The target is the TnpV protein of Actinomycetes, possibly a single domain of it. Its site is mostly helical, mixing exposed leucines with charged and polar side chains, and extends into an acidic tail.

Target sequence: MNRYGEQAMTHWKEHKPQAFGELENPEEFFTALGEEISTEIETRARELAGQEPDGEGYLQRLQRLNTSRLTAEGEVLRERVLLDVEPDQE

Starting minibinder, 90 residues: SKKEERKILKKILAVLLEITLAIRLAINQVDFFIEVLDELEKEVPPGSEAAKIIKEAKELLRKIKKALKEAVKEKSKITKKAKKAKKKLR

The two are predicted to dock like this:
Amino acid sequence: MNRYGEQAMTHWKEHKPQAFGELENPEEFFTALGEEISTEIETRARELAGQEPDGEGYLQRLQRLNTSRLTAEGEVLRERVLLDVEPDQE
Amino acid sequence: SKKEERKILKKILAVLLEITLAIRLAINQVDFFIEVLDELEKEVPPGSEAAKIIKEAKELLRKIKKALKEAVKEKSKITKKAKKAKKKLR
Repeated sequence: MNRYGEQAMTHWKEHKPQAFGELENPEEFFTALGEEISTEIETRARELAGQEPDGEGYLQRLQRLNTSRLTAEGEVLRERVLLDVEPDQE
Repeated sequence: SKKEERKILKKILAVLLEITLAIRLAINQVDFFIEVLDELEKEVPPGSEAAKIIKEAKELLRKIKKALKEAVKEKSKITKKAKKAKKKLR
């Protein structure tokens, strides 16, 4: 299970305990979810990073790739883990 | 009033959720820079001054990661208290 699967499982245990308890195989479920999240992050980060600029230095490349990955991670984790459908809030 | 206090607890829980995302992203950022430093370490002679500096930087990052993981545990405790308090005010 990758780090995204572990983070998602921790979130479900804390905020979606009924849905967590209904899973037949939590380890299999979160392993698969973690791989989906990782793939979505990689795809979105690649799109955000764009093509390598001509004459890009080491620092500029590190900043561009890191910014793209951070943005993608935040968006995907919010969409797939933190903003997952909640039951009734009231 | 109980109604106003319950509404504030809902806002507190939303803030705690955002704090969780911030902590998780910080942990992932630490891991990314450890990987960057691991790749740089391959380019320098073992036992060199650069290798020693890289090891010190990685040790700092591991200490930061440990502190961030402890923060997740403390946030979970606060979340549980907020959920319990909100439920009591129904």

The binder's first helix runs from target L62, past L77 and R78, to E90, while its second helix meets target E14 and H15. Substitutions are always in the binder, and each step modifies the incumbent, the best design so far. Every structure, gain, loss and neutral result here is a computational estimate, not a measurement.

## Step 1: E18W+L25V+N28S

In the first helix, E18 forms a salt bridge with target R78, L25 rests on target E73 and G74, and N28 hydrogen-bonds to target Q7. The variant comes out behind in the prediction. It cannot be placed reliably, so the loss of the charge pair is only a possible cause.

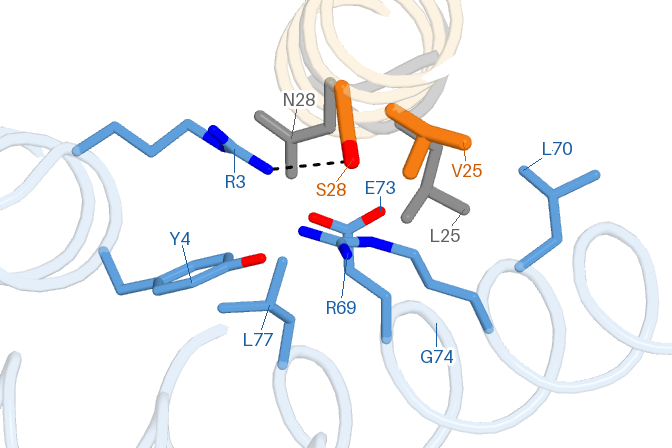
N28S and L25V near target R3, E73 and G74, with old side chains gray, new ones orange and target residues blue. These views use one predicted model apiece and draw its polar contacts as dashes; the text counts only contacts that most of the models share.

## Step 2: K10Q+N28E+Q29K

Binder K10 pairs with target E90, while N28 and Q29 hydrogen-bond to target Q7 and N66, respectively. Predicted binding is reduced. The geometry is uncertain, but glutamine cannot keep the salt bridge, and the new glutamate may repel target E73.

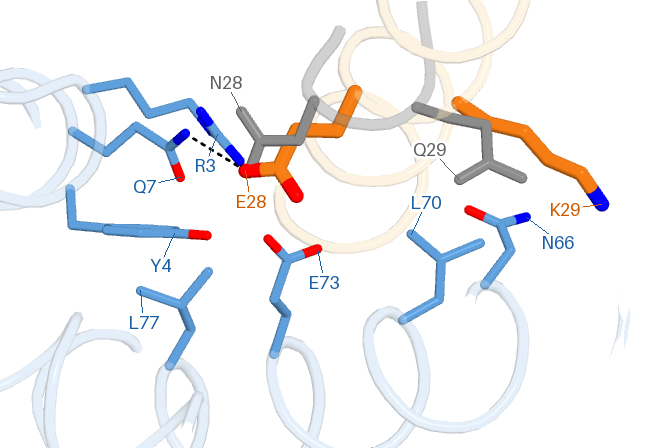
N28E and Q29K with target Q7, N66, L70 and E73.

## Step 3: E18R+D31P+F32H

Binder E18 pairs with target R78, D31 grazes target R3, and F32 covers target L62, N66 and R69. The modelled interaction gets weaker, and no dependable pose emerges. Arginine facing arginine and proline within a helix are both plausible liabilities.

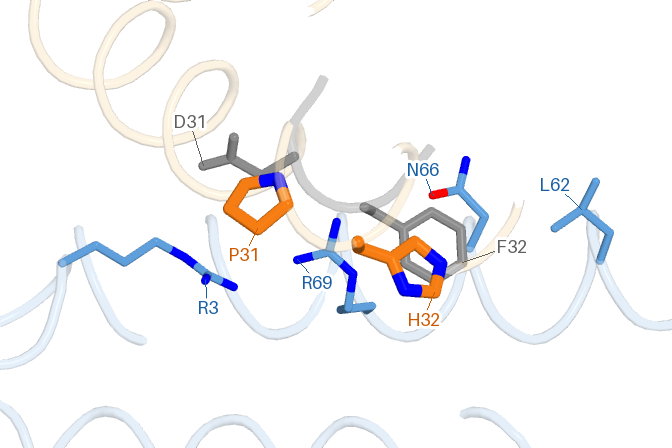
F32H and D31P, laid onto the earlier design's pose, with target R3, L62, N66 and R69.

## Step 4: L25W+K75R

Binder L25 lies against target E73 and G74, and K75 in the second helix pairs with target E14. This is a poorer predicted binder, with unresolved contacts. Tryptophan may be too bulky, though its effect is not isolated.

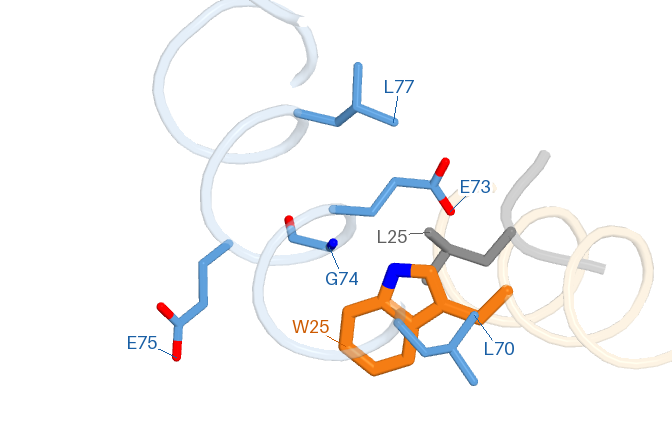
L25W with target L70, E73, G74 and L77.

## Step 5: L25M+N28E

Both original residues touch target E73, and N28 also bonds to target Q7. The modelled interface deteriorates. Without a trustworthy pose, repulsion between the new glutamate and target E73 remains a guess.

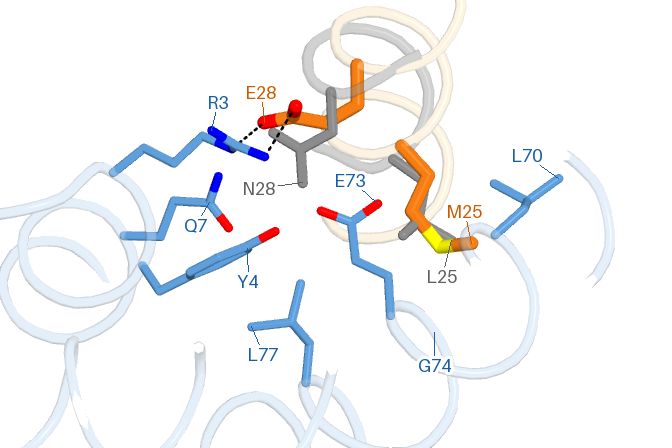
N28E and L25M with target Q7, L70, E73 and G74.

## Step 6: R6G+D31N+F32Y

Binder R6 pairs with target E90, D31 just reaches target R3, and F32 sits over target L62, N66 and R69. The variant falls behind in the prediction, leaving the starting design as incumbent. Its placement is unclear, but glycine removes a charge and may loosen the helix.

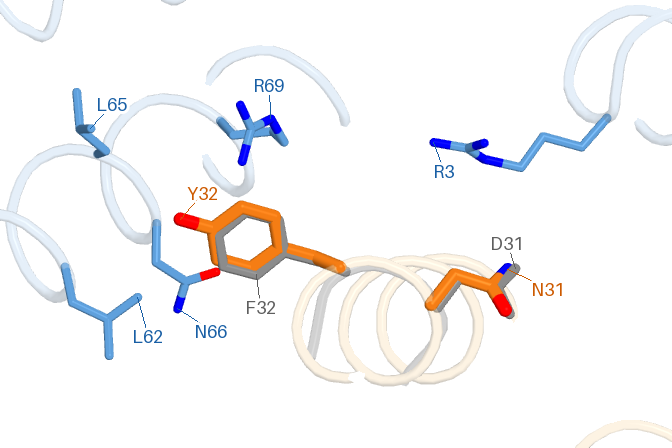
F32Y and D31N with target R3, L62, N66 and R69.

## Step 7: R24F

R24, midway along the first helix, leans on target Q7. The modelled interaction gets much stronger, and the variant becomes the incumbent.

F24 contacts target Q7 and T10, with a backbone hydrogen bond to Q7. Binder D31 and E35 gain salt bridges to target R3, although S76 loses its bond to target E14. The ring probably covers this surface better than a flexible, charged side chain, and is less costly to bury.

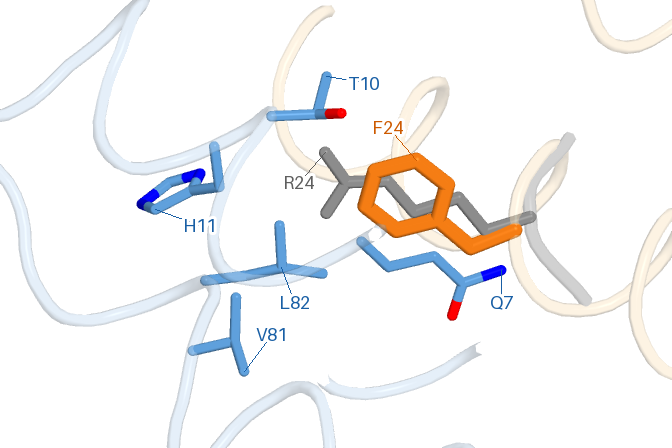
R24F with target Q7, T10, H11 and L82.

## Step 8: L25Y+L40A

Binder L25 now contacts target L70, E73 and G74, while L40 brushes target Y58. Predicted binding is sharply reduced, with no reliable pose. As in step 4, a large ring at position 25 may crowd the target helix, but shortening L40 could also contribute.

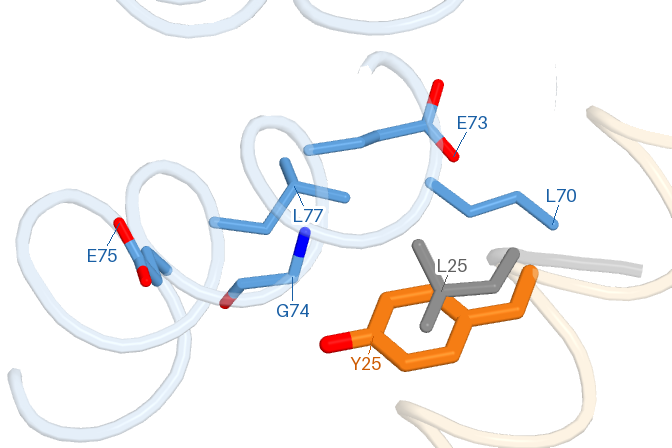
L25Y with target L70, E73, G74 and L77.

## Step 9: L17A

L17 in the first helix nestles against target H15 and V85. The variant is a much poorer predicted binder. Alanine only skims target L82. Binder K75 gains a hydrogen bond to target H15, but those from F24 to target Q7 and from K83 to target H15 disappear. Leucine's bulk seems to support the neighboring contacts in this design.

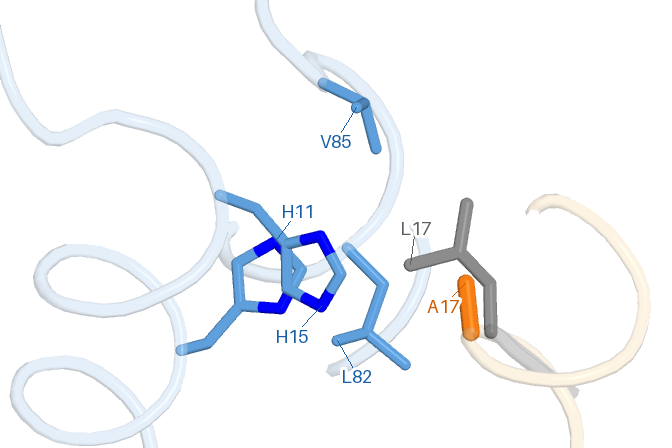
L17A with target H11, H15, L82 and V85.

## Step 10: Q29L

Binder Q29 hydrogen-bonds to target N66 and lies along target L70. The modelled interaction gets weaker. Leucine keeps the L70 contact but cannot make the hydrogen bond, which likely explains the loss.

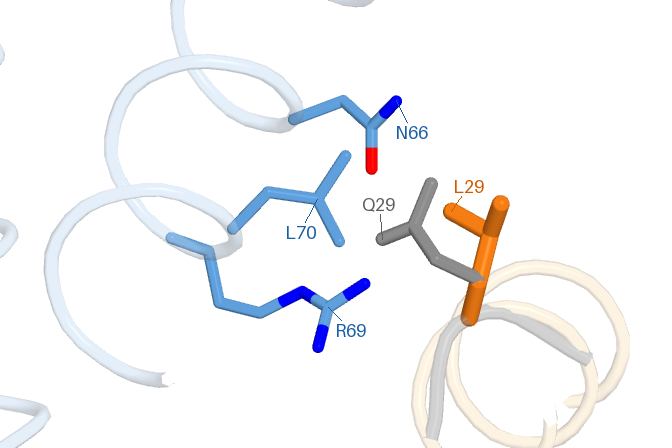
Q29L with target N66, R69 and L70.

## Step 11: T20S+K75R+K83Y

T20 in the first helix grazes target L82. In the second, K75 pairs with target E14, and K83 hydrogen-bonds to target H15 and the E14 backbone. Predicted binding is improved, and all three substitutions are carried forward.

S20 hydrogen-bonds to target Q7, R75 keeps the salt bridge, and Y83 both bonds to and rests against target H15. Binder K10 gains a salt bridge to target D88, while F24 reaches target R3 and gives up its backbone bond to Q7. The serine's bond and the tyrosine's packing may both help, but their effects cannot be separated.

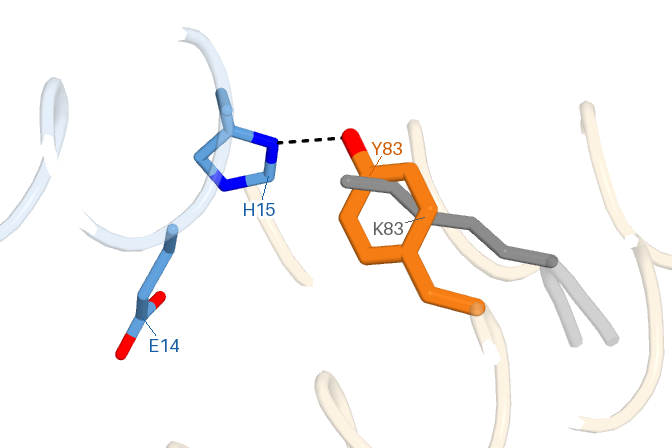
K83Y with target E14 and H15.

## Step 12: V72Q

V72 in the second helix has no persistent contact with the target. The variant comes out behind in the prediction. Glutamine scarcely reaches target Q7, and binder R90 loses contact with target Q89. These small changes do not explain the result.

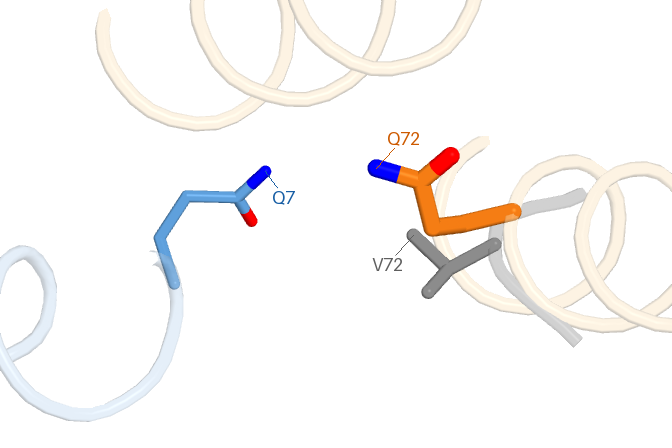
V72Q with target Q7.

## Step 13: S20H

Binder S20 hydrogen-bonds to target Q7. With histidine, the modelled interface deteriorates. The new ring still bonds to Q7 and adds packing against target Q7 and T10, so the contacts offer no clear cause. A small side chain may simply fit more easily.

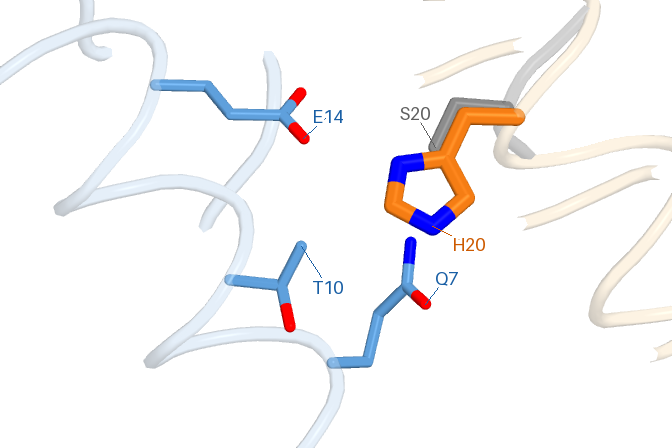
S20H with target Q7, T10 and E14.

## Step 14: L17A+V72Q

In this incumbent, L17 lies against target H11 and L82, and V72 has no lasting partner. The combination comes out ahead in the prediction and becomes the incumbent.

A17 lightly touches target H11, H15 and L82, and Q72 grazes target Q7. Binder R6 switches from target D88 to E90, while R90 lets go of target Q89. The contacts do not explain the gain well. Each substitution was unfavorable alone, although L17A was tested before step 11. Its effect therefore appears to depend on the surrounding residues, whether Q72, those from step 11, or both.

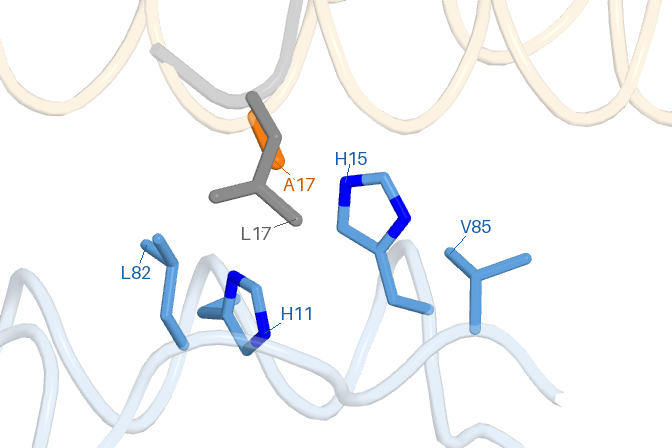
L17A beside target H11, H15, L82 and V85.

## Step 15: K7N+Q29T

Binder K7 makes no stable contact, while Q29 bonds to target N66 and touches target L70. Predicted binding is essentially unchanged, and the incumbent stays. N7 remains unengaged, T29 only brushes target N66, R69 and L70, and binder F32 and F33 lose their packing against target L62. The N66 bond thus appears dispensable here, so the penalty in step 10 may partly reflect leucine's own fit.

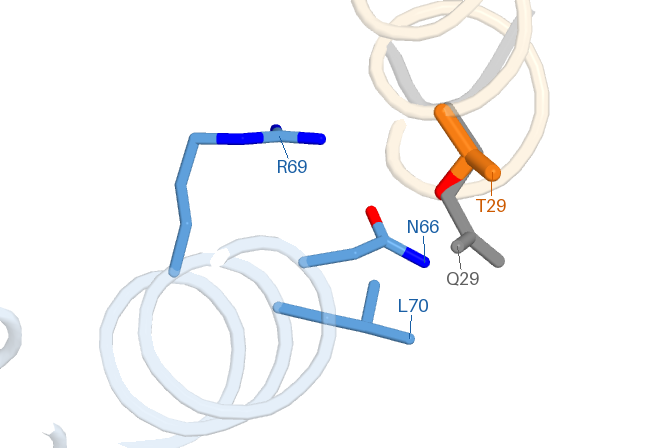
Q29T with target N66, R69 and L70.

## Step 16: L25M+R75Y+Y83F

Binder L25 contacts target L70 and E73, R75 pairs with target E14, and Y83 bonds to target H15. The result is a poorer predicted binder. M25 keeps its contacts and adds target G74, but Y75 disengages and F83 shifts to target P17. The lost polar links probably outweigh new packing by binder L13 and T79 against target H15.

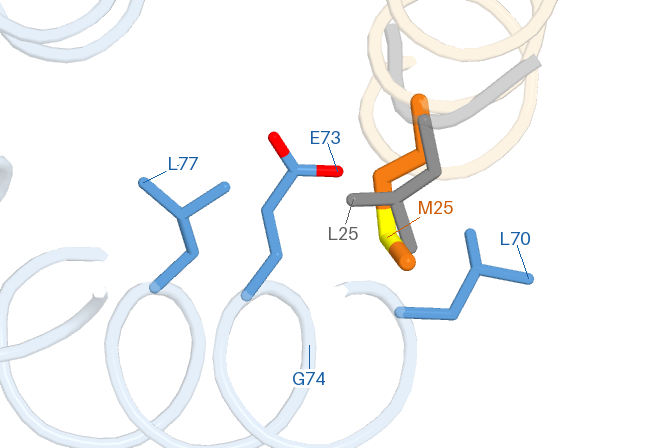
L25M with target L70, E73, G74 and L77.

## Step 17: V36T+S76K

V36 in the first helix rests on target L62, and S76 in the second hydrogen-bonds to target E14. The variant comes out about level in the prediction and is not kept. Both new residues make only glancing contact, and binder F33 leaves target L62. A new salt bridge from binder R6 to target D88 may compensate.

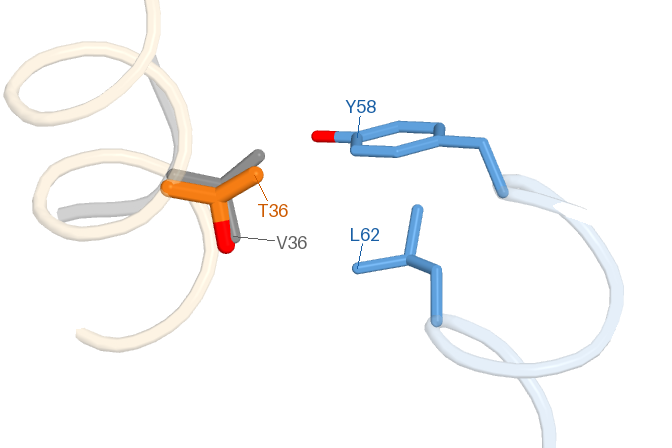
V36T with target Y58 and L62.

## Step 18: F33L+V36A+R75E

Binder F33 and V36 both lie against target L62, and R75 pairs with target E14. The modelled interaction gets far weaker. L33 loses steady contact, A36 hardly reaches target Y58 and L62, and E75 puts a negative charge beside target E14. Binder Y83 also loses target H15, and R6 its bridge to target E90. Repulsion and thinner hydrophobic packing may share the blame.

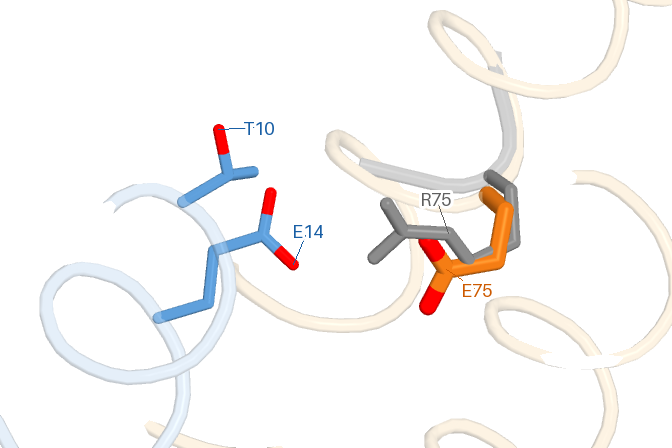
R75E with target T10 and E14.

## The resulting design

The best design is the incumbent from step 14, carrying L17A+T20S+R24F+V72Q+K75R+K83Y. It is a far better predicted binder than the start, and its interface is modelled with confidence.

Final sequence: SKKEERKILKKILAVLAEISLAIFLAINQVDFFIEVLDELEKEVPPGSEAAKIIKEAKELLRKIKKALKEAQKERSKITKKAYKAKKKLR

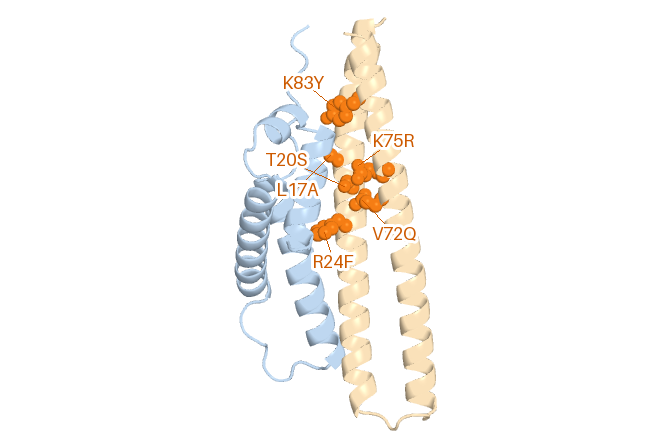
The whole final complex, with the target pale blue, the binder pale orange and side chains that differ from the start as orange spheres.

## What the target wants

The predictions favor a first helix with a hydrophobic center. The clearest evidence is for phenylalanine at binder position 24, which ends up against target R3, Y4, Q7 and L77. Beside it, L21 covers target L77, R78 and L82, and L25 meets target L70 and E73. Further along, F32, F33 and V36 gather around target L62, and L40 reaches target Y58, though some loss of packing at L62 is tolerated.

Around this core, the favored design matches charges: binder R6 to target E90, E18 to R78, D31 to R3 and R75 to E14. Hydrogen bonds run from a small S20 to target Q7, from N28 to target R3 and E73, and from Y83 to target H15. Those from Q29 and S76 appear more negotiable.

The predictions disfavor histidine at binder position 20 and leucine at 29. Combined substitutions also argue, less directly, against large rings at 25, glutamate at 28 or 75, replacing E18, and proline or glycine in the first helix. Alanine at 17 and glutamine at 72 are favored only together, in the design that already carries S20, R75 and Y83.